The target is a Myb/SANT-like domain-containing protein from asterids, or possibly a single domain of it.

Target sequence: MAGRNKHTWTIEEDAKLIEALLELHVSGKYGGANNGFKPDYLKAVQQLLDVSLPKSCLKAEPHIKSRMKTWKNHFNIVHDMVYGTNTSGFGWDIDKCCVTADAEVWDEYIKIHKGVARFREKPFPQFDNLCKIFGKINIQY

Starting minibinder: SLIQEVTDEFYRVAPDFSDSSLDYVADSLGYYSRILIRANGGSEKEYLDDVLDILWDTLEDLGMPRAEINRIVTEVERRLQ

Modelled complex:
Amino acid sequence: MAGRNKHTWTIEEDAKLIEALLELHVSGKYGGANNGFKPDYLKAVQQLLDVSLPKSCLKAEPHIKSRMKTWKNHFNIVHDMVYGTNTSGFGWDIDKCCVTADAEVWDEYIKIHKGVARFREKPFPQFDNLCKIFGKINIQY
Amino acid sequence: SLIQEVTDEFYRVAPDFSDSSLDYVADSLGYYSRILIRANGGSEKEYLDDVLDILWDTLEDLGMPRAEINRIVTEVERRLQ
Repeated sequence: MAGRNKHTWTIEEDAKLIEALLELHVSGKYGGANNGFKPDYLKAVQQLLDVSLPKSCLKAEPHIKSRMKTWKNHFNIVHDMVYGTNTSGFGWDIDKCCVTADAEVWDEYIKIHKGVARFREKPFPQFDNLCKIFGKINIQY
Repeated sequence: SLIQEVTDEFYRVAPDFSDSSLDYVADSLGYYSRILIRANGGSEKEYLDDVLDILWDTLEDLGMPRAEINRIVTEVERRLQ
């Protein structure tokens, strides 16, 4: 029994994935409902990655599908922290690509949602591009 | 619920985790899974692979070695099938 195994995406693989998504987004060919792309976009992404990462063996399922779900989940959490109507005191540092807040704001929010601690002082470089792809407002003063 | 079933099986499979680490996993599974399901709709039972991926990511965030994560998540999945 082979067991469950999850691909570890490298920095280069993540960079090529976001480039592929932006290319599909700009083309307009796969635009769809629910903050993203039409069904079948995963195969189009795989085709782009086959060119840009020819030795990666990354497949639409399970690799790309799994990474997209992780990114969407992290995006929803970070976007809600920074731009959500029920949160305050969080901002976005464009240079560090991370969520910012005073220690007290972090401490109180983590008491409610312990799992958000992972975003404290951790870069999320894809966030700005995912805002564009998922059609969310990314306004920071 | 599916989230509770995964959490319960994790507790049964988990090595000697501290109470704070167990709480972190349970809270993360609940929080991340509910956000995912709310955003995408459909039946909760369709999300087993996603909830197991969240478990994987949570254990990785705690610094658990990949081989141990593989063993734990594989066993939790096996117990739920």

Every structure and every verdict on binding here comes from prediction, and none has been measured.

We begin with Tyr24Phe in the binder, which is predicted to be neutral. Tyr24, on helix 2, rests against the target's Lys114 and Gly115, and phenylalanine does the same. The hydroxyl therefore seems dispensable in this setting. The starting design remains our baseline.

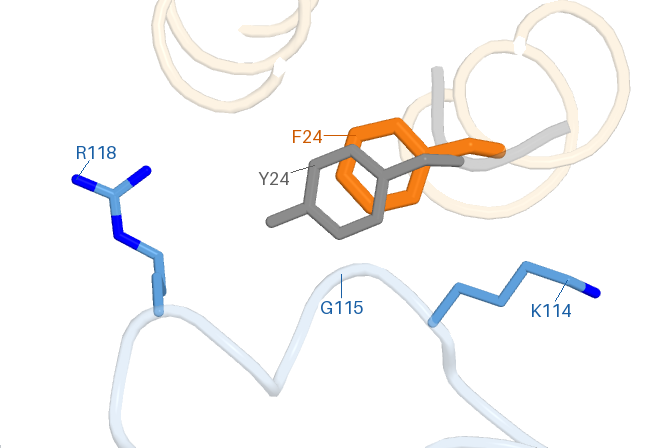
Tyr24Phe beside the target's Lys114, Gly115 and Arg118, with the old side chain in gray, the new one in orange and target residues in blue. In every panel, a dashed line is a polar contact in that particular model; the text follows the consensus of the predictions, so the two can differ.

Ser28Ala/Tyr31Arg/Arg66Leu underperforms in silico. In the baseline, Ser28 only grazes the target's Gly115, while Tyr31 lies against its Ile77, His113 and Val116. Over on helix 4, Arg66 hydrogen-bonds to the target's Asn5, Thr8 and Lys6 backbone, which a leucine side chain cannot do. The mutant cannot be placed reliably, so we have no new contacts to inspect and cannot divide the blame.

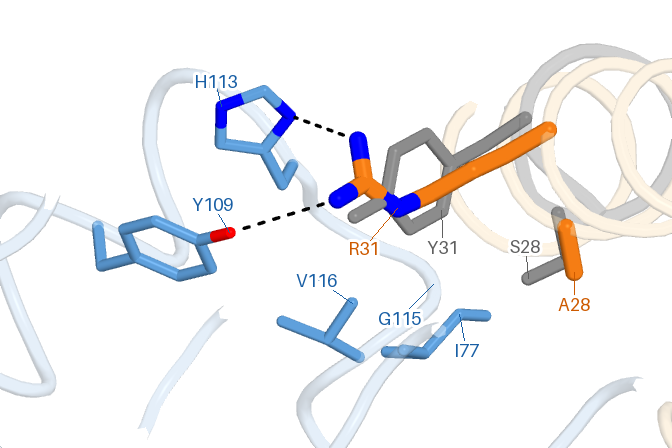
Tyr31Arg and Ser28Ala, shown with the target's Ile77, Tyr109, His113, Gly115 and Val116.

Next, Tyr31Thr/Asp57Gln/Asp61Gln/Glu77Trp is predicted to bind far worse. Threonine is probably too short to cover the patch beneath Tyr31. The other substitutions all remove acids: Asp57 pairs with the target's Lys6, Asp61 lies against its Arg118, and Glu77 pairs with its Arg4. No dependable complex emerges, and lost packing and lost charge are both plausible causes.

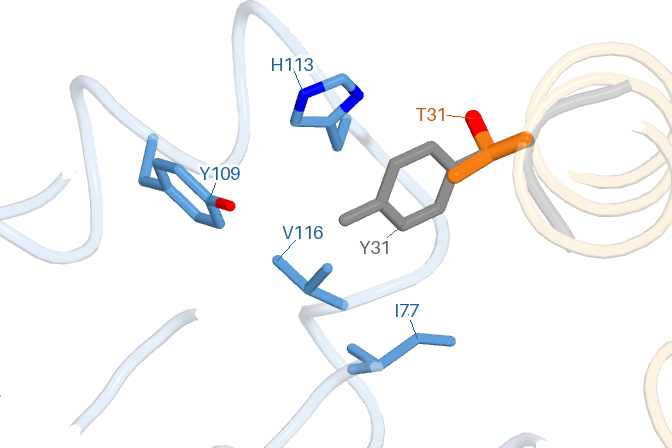
Tyr31Thr, overlaid on the baseline pose near the target's Ile77, Tyr109, His113 and Val116.

Asp53Arg, on its own, is predicted to be strongly deleterious. Asp53 sits on helix 3, where it forms a salt bridge with the target's Arg4 and a hydrogen bond with its Ser66. The mutant's placement is uncertain, but the chemistry suggests an explanation: we have put a long, positive side chain where the target presents a positive charge of its own.

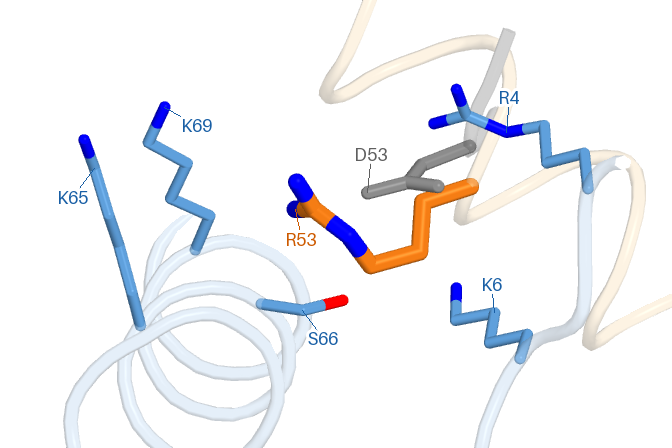
Asp53Arg on the baseline pose, among the target's Arg4, Lys6, Lys65, Ser66 and Lys69.

With Asp49Asn/Leu52Phe/Asp53Ile, predicted binding is again much worse. All these helix 3 positions meet the target's Arg4: the aspartates pair with its charge, and Leu52 lies against it. The mutant neutralizes the acids and enlarges the leucine, and it yields no trustworthy binding mode. Disrupting the arginine's surroundings is a likely cause, though we cannot single out a substitution.

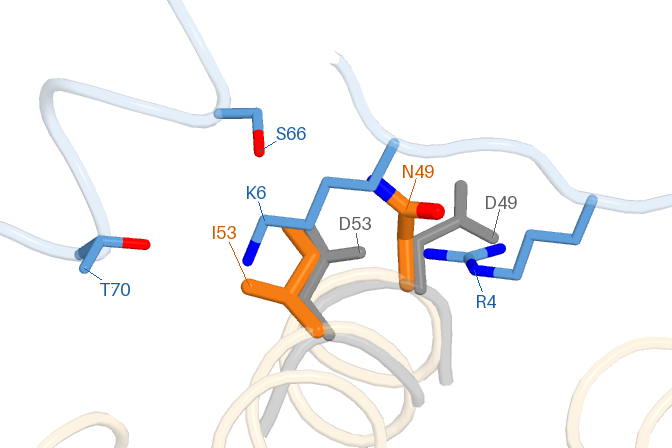
Asp53Ile and Asp49Asn, superimposed on the baseline pose with the target's Arg4, Lys6, Ser66 and Thr70.

The mutant Ile54Asn/Trp56Tyr/Asp61Asn/Glu77Met is predicted to be deleterious. Ile54 has only a glancing contact with the target's Asn73, whereas Trp56 leans on its Asn5 and Lys6. Tyrosine offers a smaller ring there, and the acids facing the target's Arg118 and Arg4 both disappear. With the resulting complex uncertain, any of these could contribute.

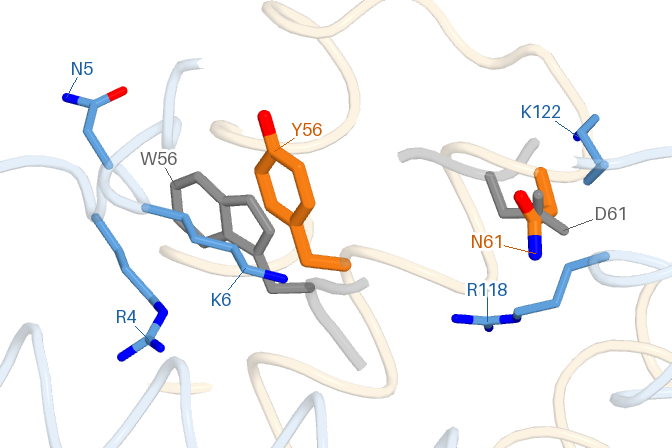
Trp56Tyr and Asp61Asn with the target's Arg4, Asn5, Lys6, Arg118 and Lys122.

Asp49Phe/Leu52Ala/Asp53Asn/Glu77Lys underperforms by a wide margin in silico. In the baseline, Asp49, Asp53 and Glu77 surround the target's Arg4 with negative charge. Here those acids are gone, one of them replaced by a positive lysine, and Leu52 is cut back to a methyl group. There is no convincing model of the complex, presumably because little remains to attract that arginine.

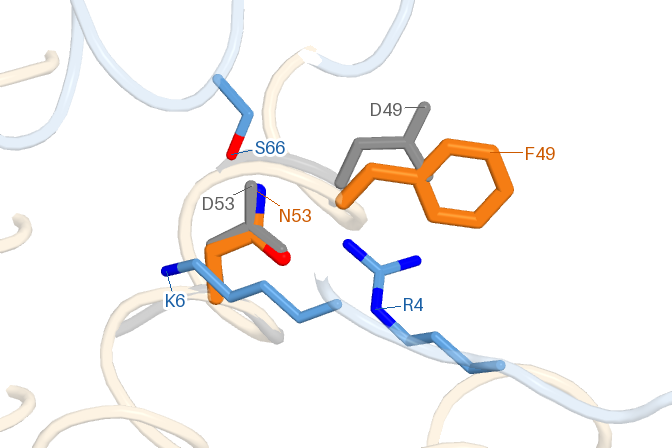
Asp53Asn and Asp49Phe, laid over the baseline pose by the target's Arg4, Lys6 and Ser66.

Now take Trp56Arg, which is predicted to bind far worse. The tryptophan provides a broad, flat surface for the target's Asn5 and Lys6. Arginine gives up that ring and brings positive charge close to the target's Arg4 and Lys6. The position evidently matters, but without a reliable structure we cannot separate lost packing from repulsion.

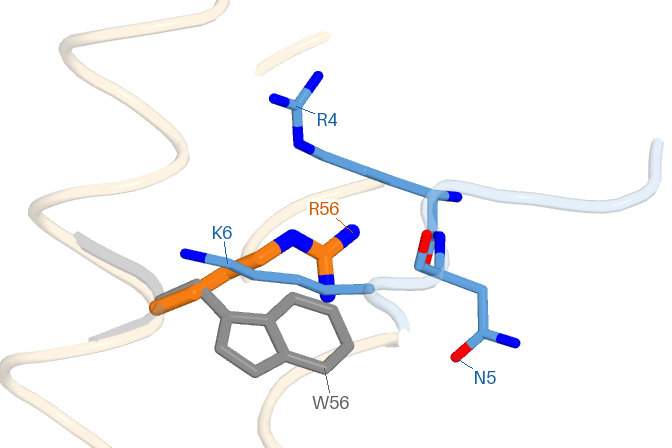
Trp56Arg in the baseline pose, alongside the target's Arg4, Asn5 and Lys6.

For Tyr24Gly/Ser28Gly/Asp57Asn/Asp61Ser, the predicted effect is severely deleterious. The ring that rests on the target's Lys114 and Gly115 is removed altogether, and glycines at 24 and 28 may loosen helix 2. Helix 3 also loses its acids facing the target's Lys6 and Arg118. The mutant finds no well-defined position on the target, so these remain candidate explanations.

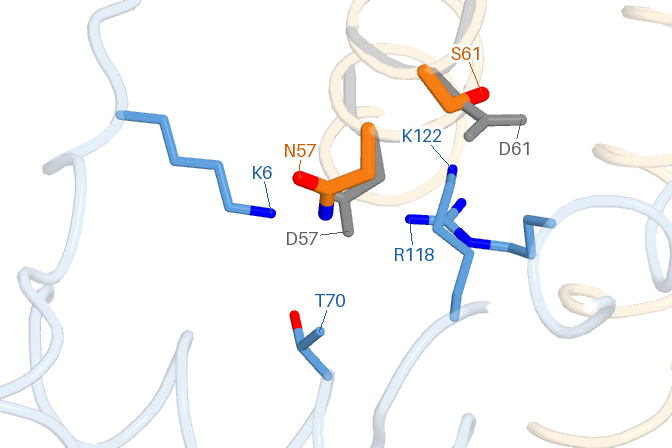
Asp57Asn and Asp61Ser, mapped onto the baseline pose with the target's Lys6, Thr70, Arg118 and Lys122.

Asp50Arg/Asp53Glu/Asp57Ser heavily underperforms in silico. Asp50 forms a salt bridge with the target's Lys69, so arginine there could turn attraction into repulsion. Glutamate at 53 preserves the charge but lengthens its reach, and serine at 57 cannot ion-pair with the target's Lys6. The binding mode is unresolved, and we cannot tell whether the conservative substitution would be tolerated alone.

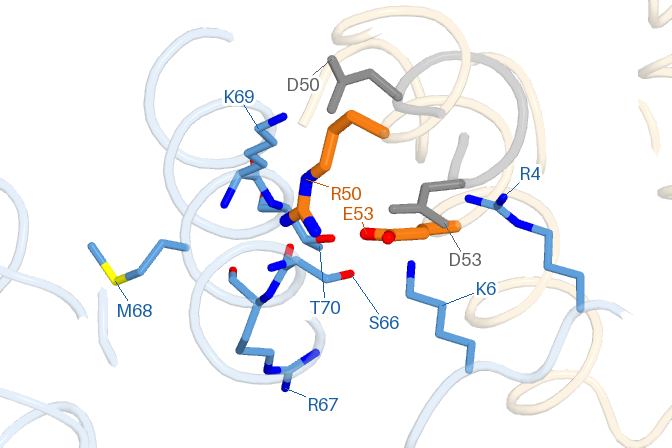
Asp50Arg and Asp53Glu on the baseline pose, with the target's Arg4, Lys6 and Ser66 through Thr70.

Then comes Asp23Tyr/Tyr24Trp/Tyr31Thr/Glu77Asp, predicted to bind much worse. It adds bulk beside the target's Lys114, which Asp23 just brushes and Tyr24 lies against. It also removes the Tyr31 ring and shortens an acid that reaches the target's Arg4. No credible complex results. Each mutant lacking Tyr31 has now fared poorly, although always with other substitutions present.

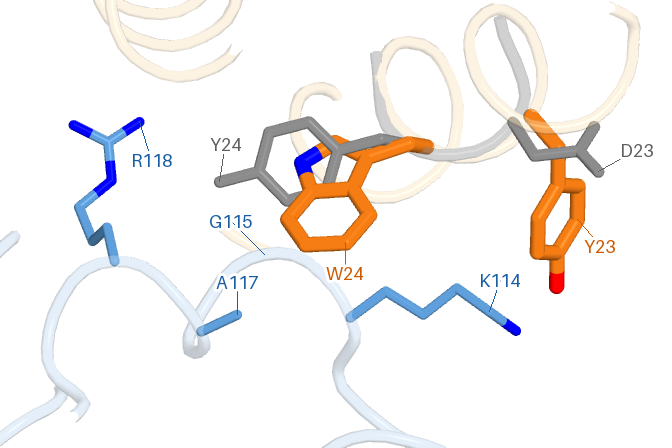
Tyr24Trp and Asp23Tyr next to the target's Lys114, Gly115, Ala117 and Arg118.

Asp49Gln/Asp53Glu/Asp57Phe is predicted to be highly deleterious. Glutamine and phenylalanine remove the charges that pair with the target's Arg4 and Lys6, respectively, while the acid at 53 grows longer. We have no secure placement to examine, but the result suggests that keeping an acid at 53 is not enough to offset such changes around it.

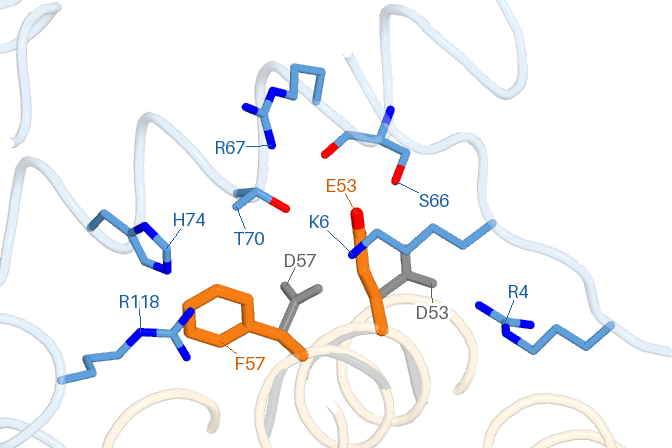
Asp57Phe and Asp53Glu, overlaid on the baseline pose near the target's Arg4, Lys6, Ser66, Arg67, Thr70, His74 and Arg118.

Thr74Ser, on helix 4, leaves predicted binding essentially unchanged. Threonine touches the target's Gly3 and hydrogen-bonds to the backbone of its Arg4. Serine keeps the hydrogen bond and loses the Gly3 contact, suggesting that the methyl group contributes little. The baseline is still the starting design.

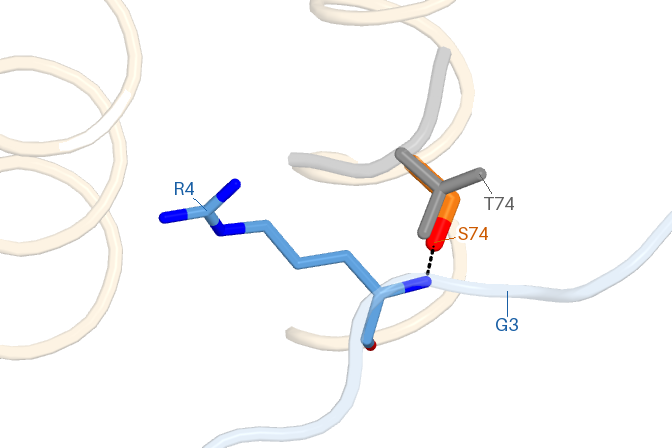
Thr74Ser with the target's Gly3 and Arg4.

Gly30Ser/Tyr32Gln/Asp61Tyr outperforms the baseline by a large margin in silico. Tyr32 had touched the target's Asn73, His74, Ile77, Gly115 and Arg118, whereas glutamine retains only Ile77. Tyr61 lies against the target's Arg118, as aspartate did, but now offers an aromatic face, a good partner for arginine's flat, charged end. Position 30 makes no lasting contact either way, though serine may steady the helix.

The interface also rearranges. The binder's Tyr24 and Asp27 gain hydrogen bonds to the target's Gly115 backbone, and its Ile35 reaches the target's Asn76, while Asp57 loses its salt bridge to the target's Lys6. Perhaps the slimmer residue at 32 lets helix 2 settle differently, but the credit belongs to the set. This mutant becomes the baseline.

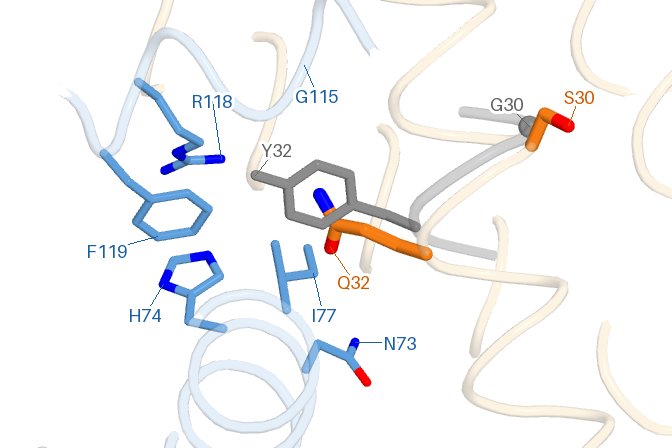
Tyr32Gln and Gly30Ser, shown with the target's Asn73, His74, Ile77, Gly115, Arg118 and Phe119.

On that background, Tyr61Glu is predicted to bind far worse. An acid might seem a natural partner for the target's Arg118, yet exchanging the ring for one leaves no reliable complex. Since the starting design had aspartate here and also ranks well below this baseline, we can infer that aromatic packing serves this spot better than negative charge. Tyr61 stays.

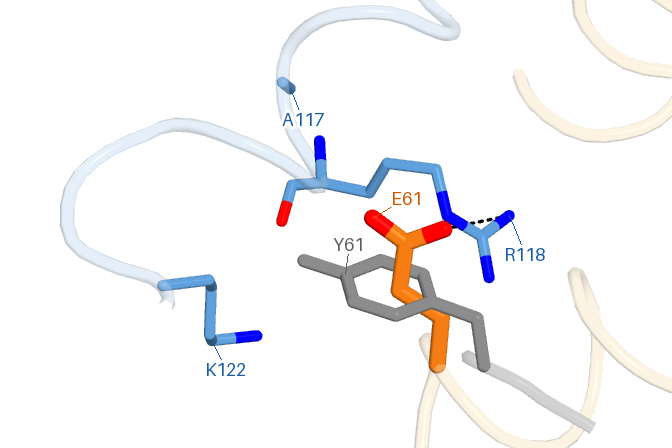
Tyr61Glu near the target's Ala117, Arg118 and Lys122.

We return to Tyr24Phe, and this time it is predicted to be beneficial. Phenylalanine keeps the packing against the target's Lys114, Gly115 and Arg118 but gives up the hydrogen bond to the Gly115 backbone. Meanwhile, the binder's Asp27 gains one to the target's His113. The contacts do not fully explain the gain, but a substitution that was neutral earlier helps among different neighbors. Phe24 joins the baseline.

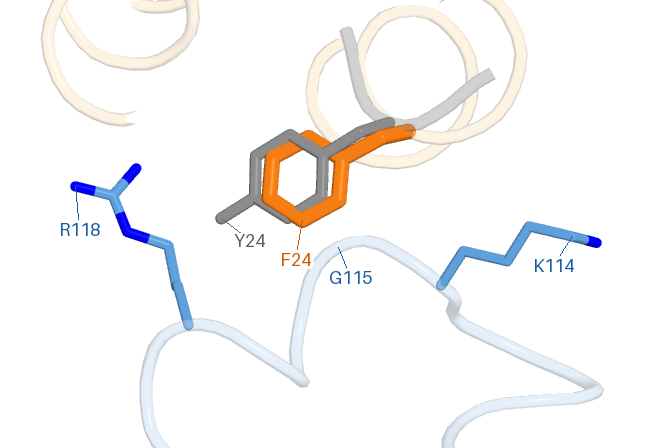
Tyr24Phe with the target's Lys114, Gly115 and Arg118.

Arg66Tyr underperforms in silico. The binder's arginine lies along the target's Lys6 and hydrogen-bonds to that residue's backbone and to Thr8. Tyrosine only skims the target's Arg4 and Lys6. Losing those hydrogen bonds with little in exchange probably explains the decline, and the baseline keeps its arginine.

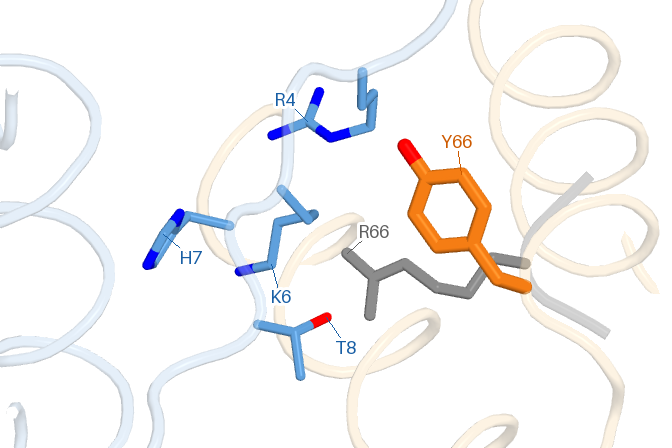
Arg66Tyr beside the target's Arg4, Lys6, His7 and Thr8.

Asp19Pro/Asp23Glu/Arg66Tyr/Asn70Gln is predicted to bind better. Here Tyr66 does form hydrogen bonds, to the target's Asn5 and Lys6 backbone. Asn70 had scarcely reached the target, but the longer glutamine bonds to its Asn5 and Arg4 backbone. On helix 2, Glu23 adds a salt bridge with the target's Lys114, while position 19 has no persistent contact before or after.

Elsewhere, the binder's Asp49 and Thr74 regain hydrogen bonds with the target's Arg4, and Asp53 gives up salt bridges to the target's Lys6 and Lys69. Since Arg66Tyr alone was unfavorable, its companions appear to rescue or outweigh it. Gln70 is a plausible helper, but is not tested separately. The whole set is carried forward.

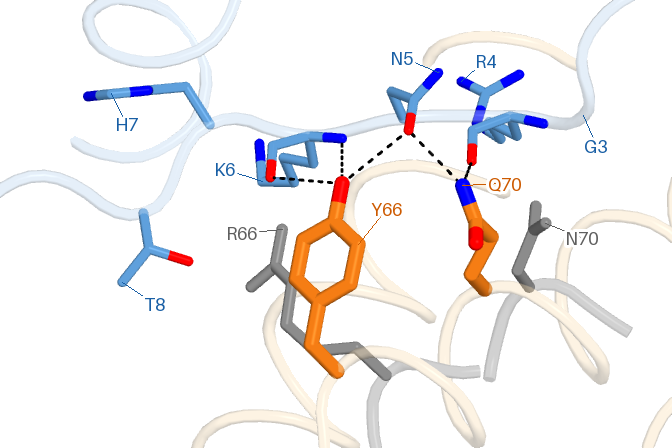
Arg66Tyr and Asn70Gln along the target's Gly3 through Thr8.

That mutant is the best design overall, with a confidently modelled interface and far better predicted binding than the start. It carries Asp19Pro/Asp23Glu/Tyr24Phe/Gly30Ser/Tyr32Gln/Asp61Tyr/Arg66Tyr/Asn70Gln.

Final minibinder: SLIQEVTDEFYRVAPDFSPSSLEFVADSLSYQSRILIRANGGSEKEYLDDVLDILWDTLEYLGMPYAEIQRIVTEVERRLQ

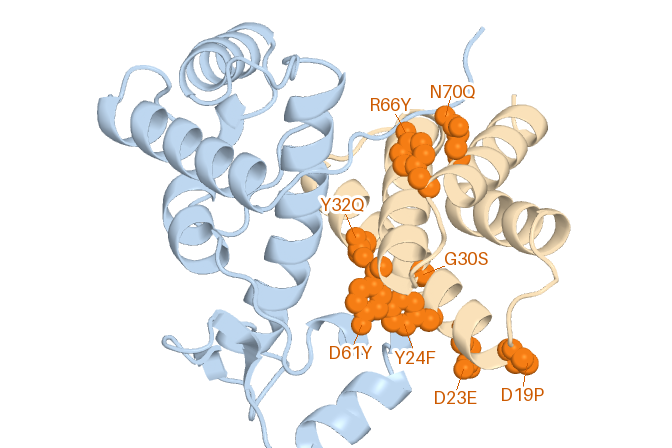
The whole final complex, with the target in pale blue, the binder in pale orange and side chains that differ from the start as orange spheres.

So what does this target want from a binder? Around its Arg4, the predictions favor acids at binder positions 49, 53 and 77, with Leu52, Trp56 and Val73 supplying packing. Nearby, the binder's Asp50 pairs with the target's Lys69, and Asp57 ends up paired with its Arg118. The target's loop from Arg4 to Lys6 suits hydrogen-bonding partners on helix 4: threonine or serine at 74, and at 66 either arginine or, in the company of Gln70 and the other substitutions made with it, tyrosine.

Along the target's His113 to Arg118, the predictions favor the binder's aromatic rings at 24, 31 and 61, supported by Glu23 and Asp27. Phenylalanine is preferred at 24 once Ser30, Gln32 and Tyr61 are present. The binder's Tyr31 also covers the target's Ile77 and hydrogen-bonds to its Asp80 and Tyr109, while glutamine suffices at 32.

The clearest things to avoid, each isolated by a single substitution, are arginine at 53 or 56, glutamate in place of Tyr61, and tyrosine at 66 introduced alone. The combined mutants also argue against stripping acids from helix 3 or rings from helix 2. Overall, the predictions favor an acidic face that meets the target's lysines and arginines with both opposite charge and aromatic packing.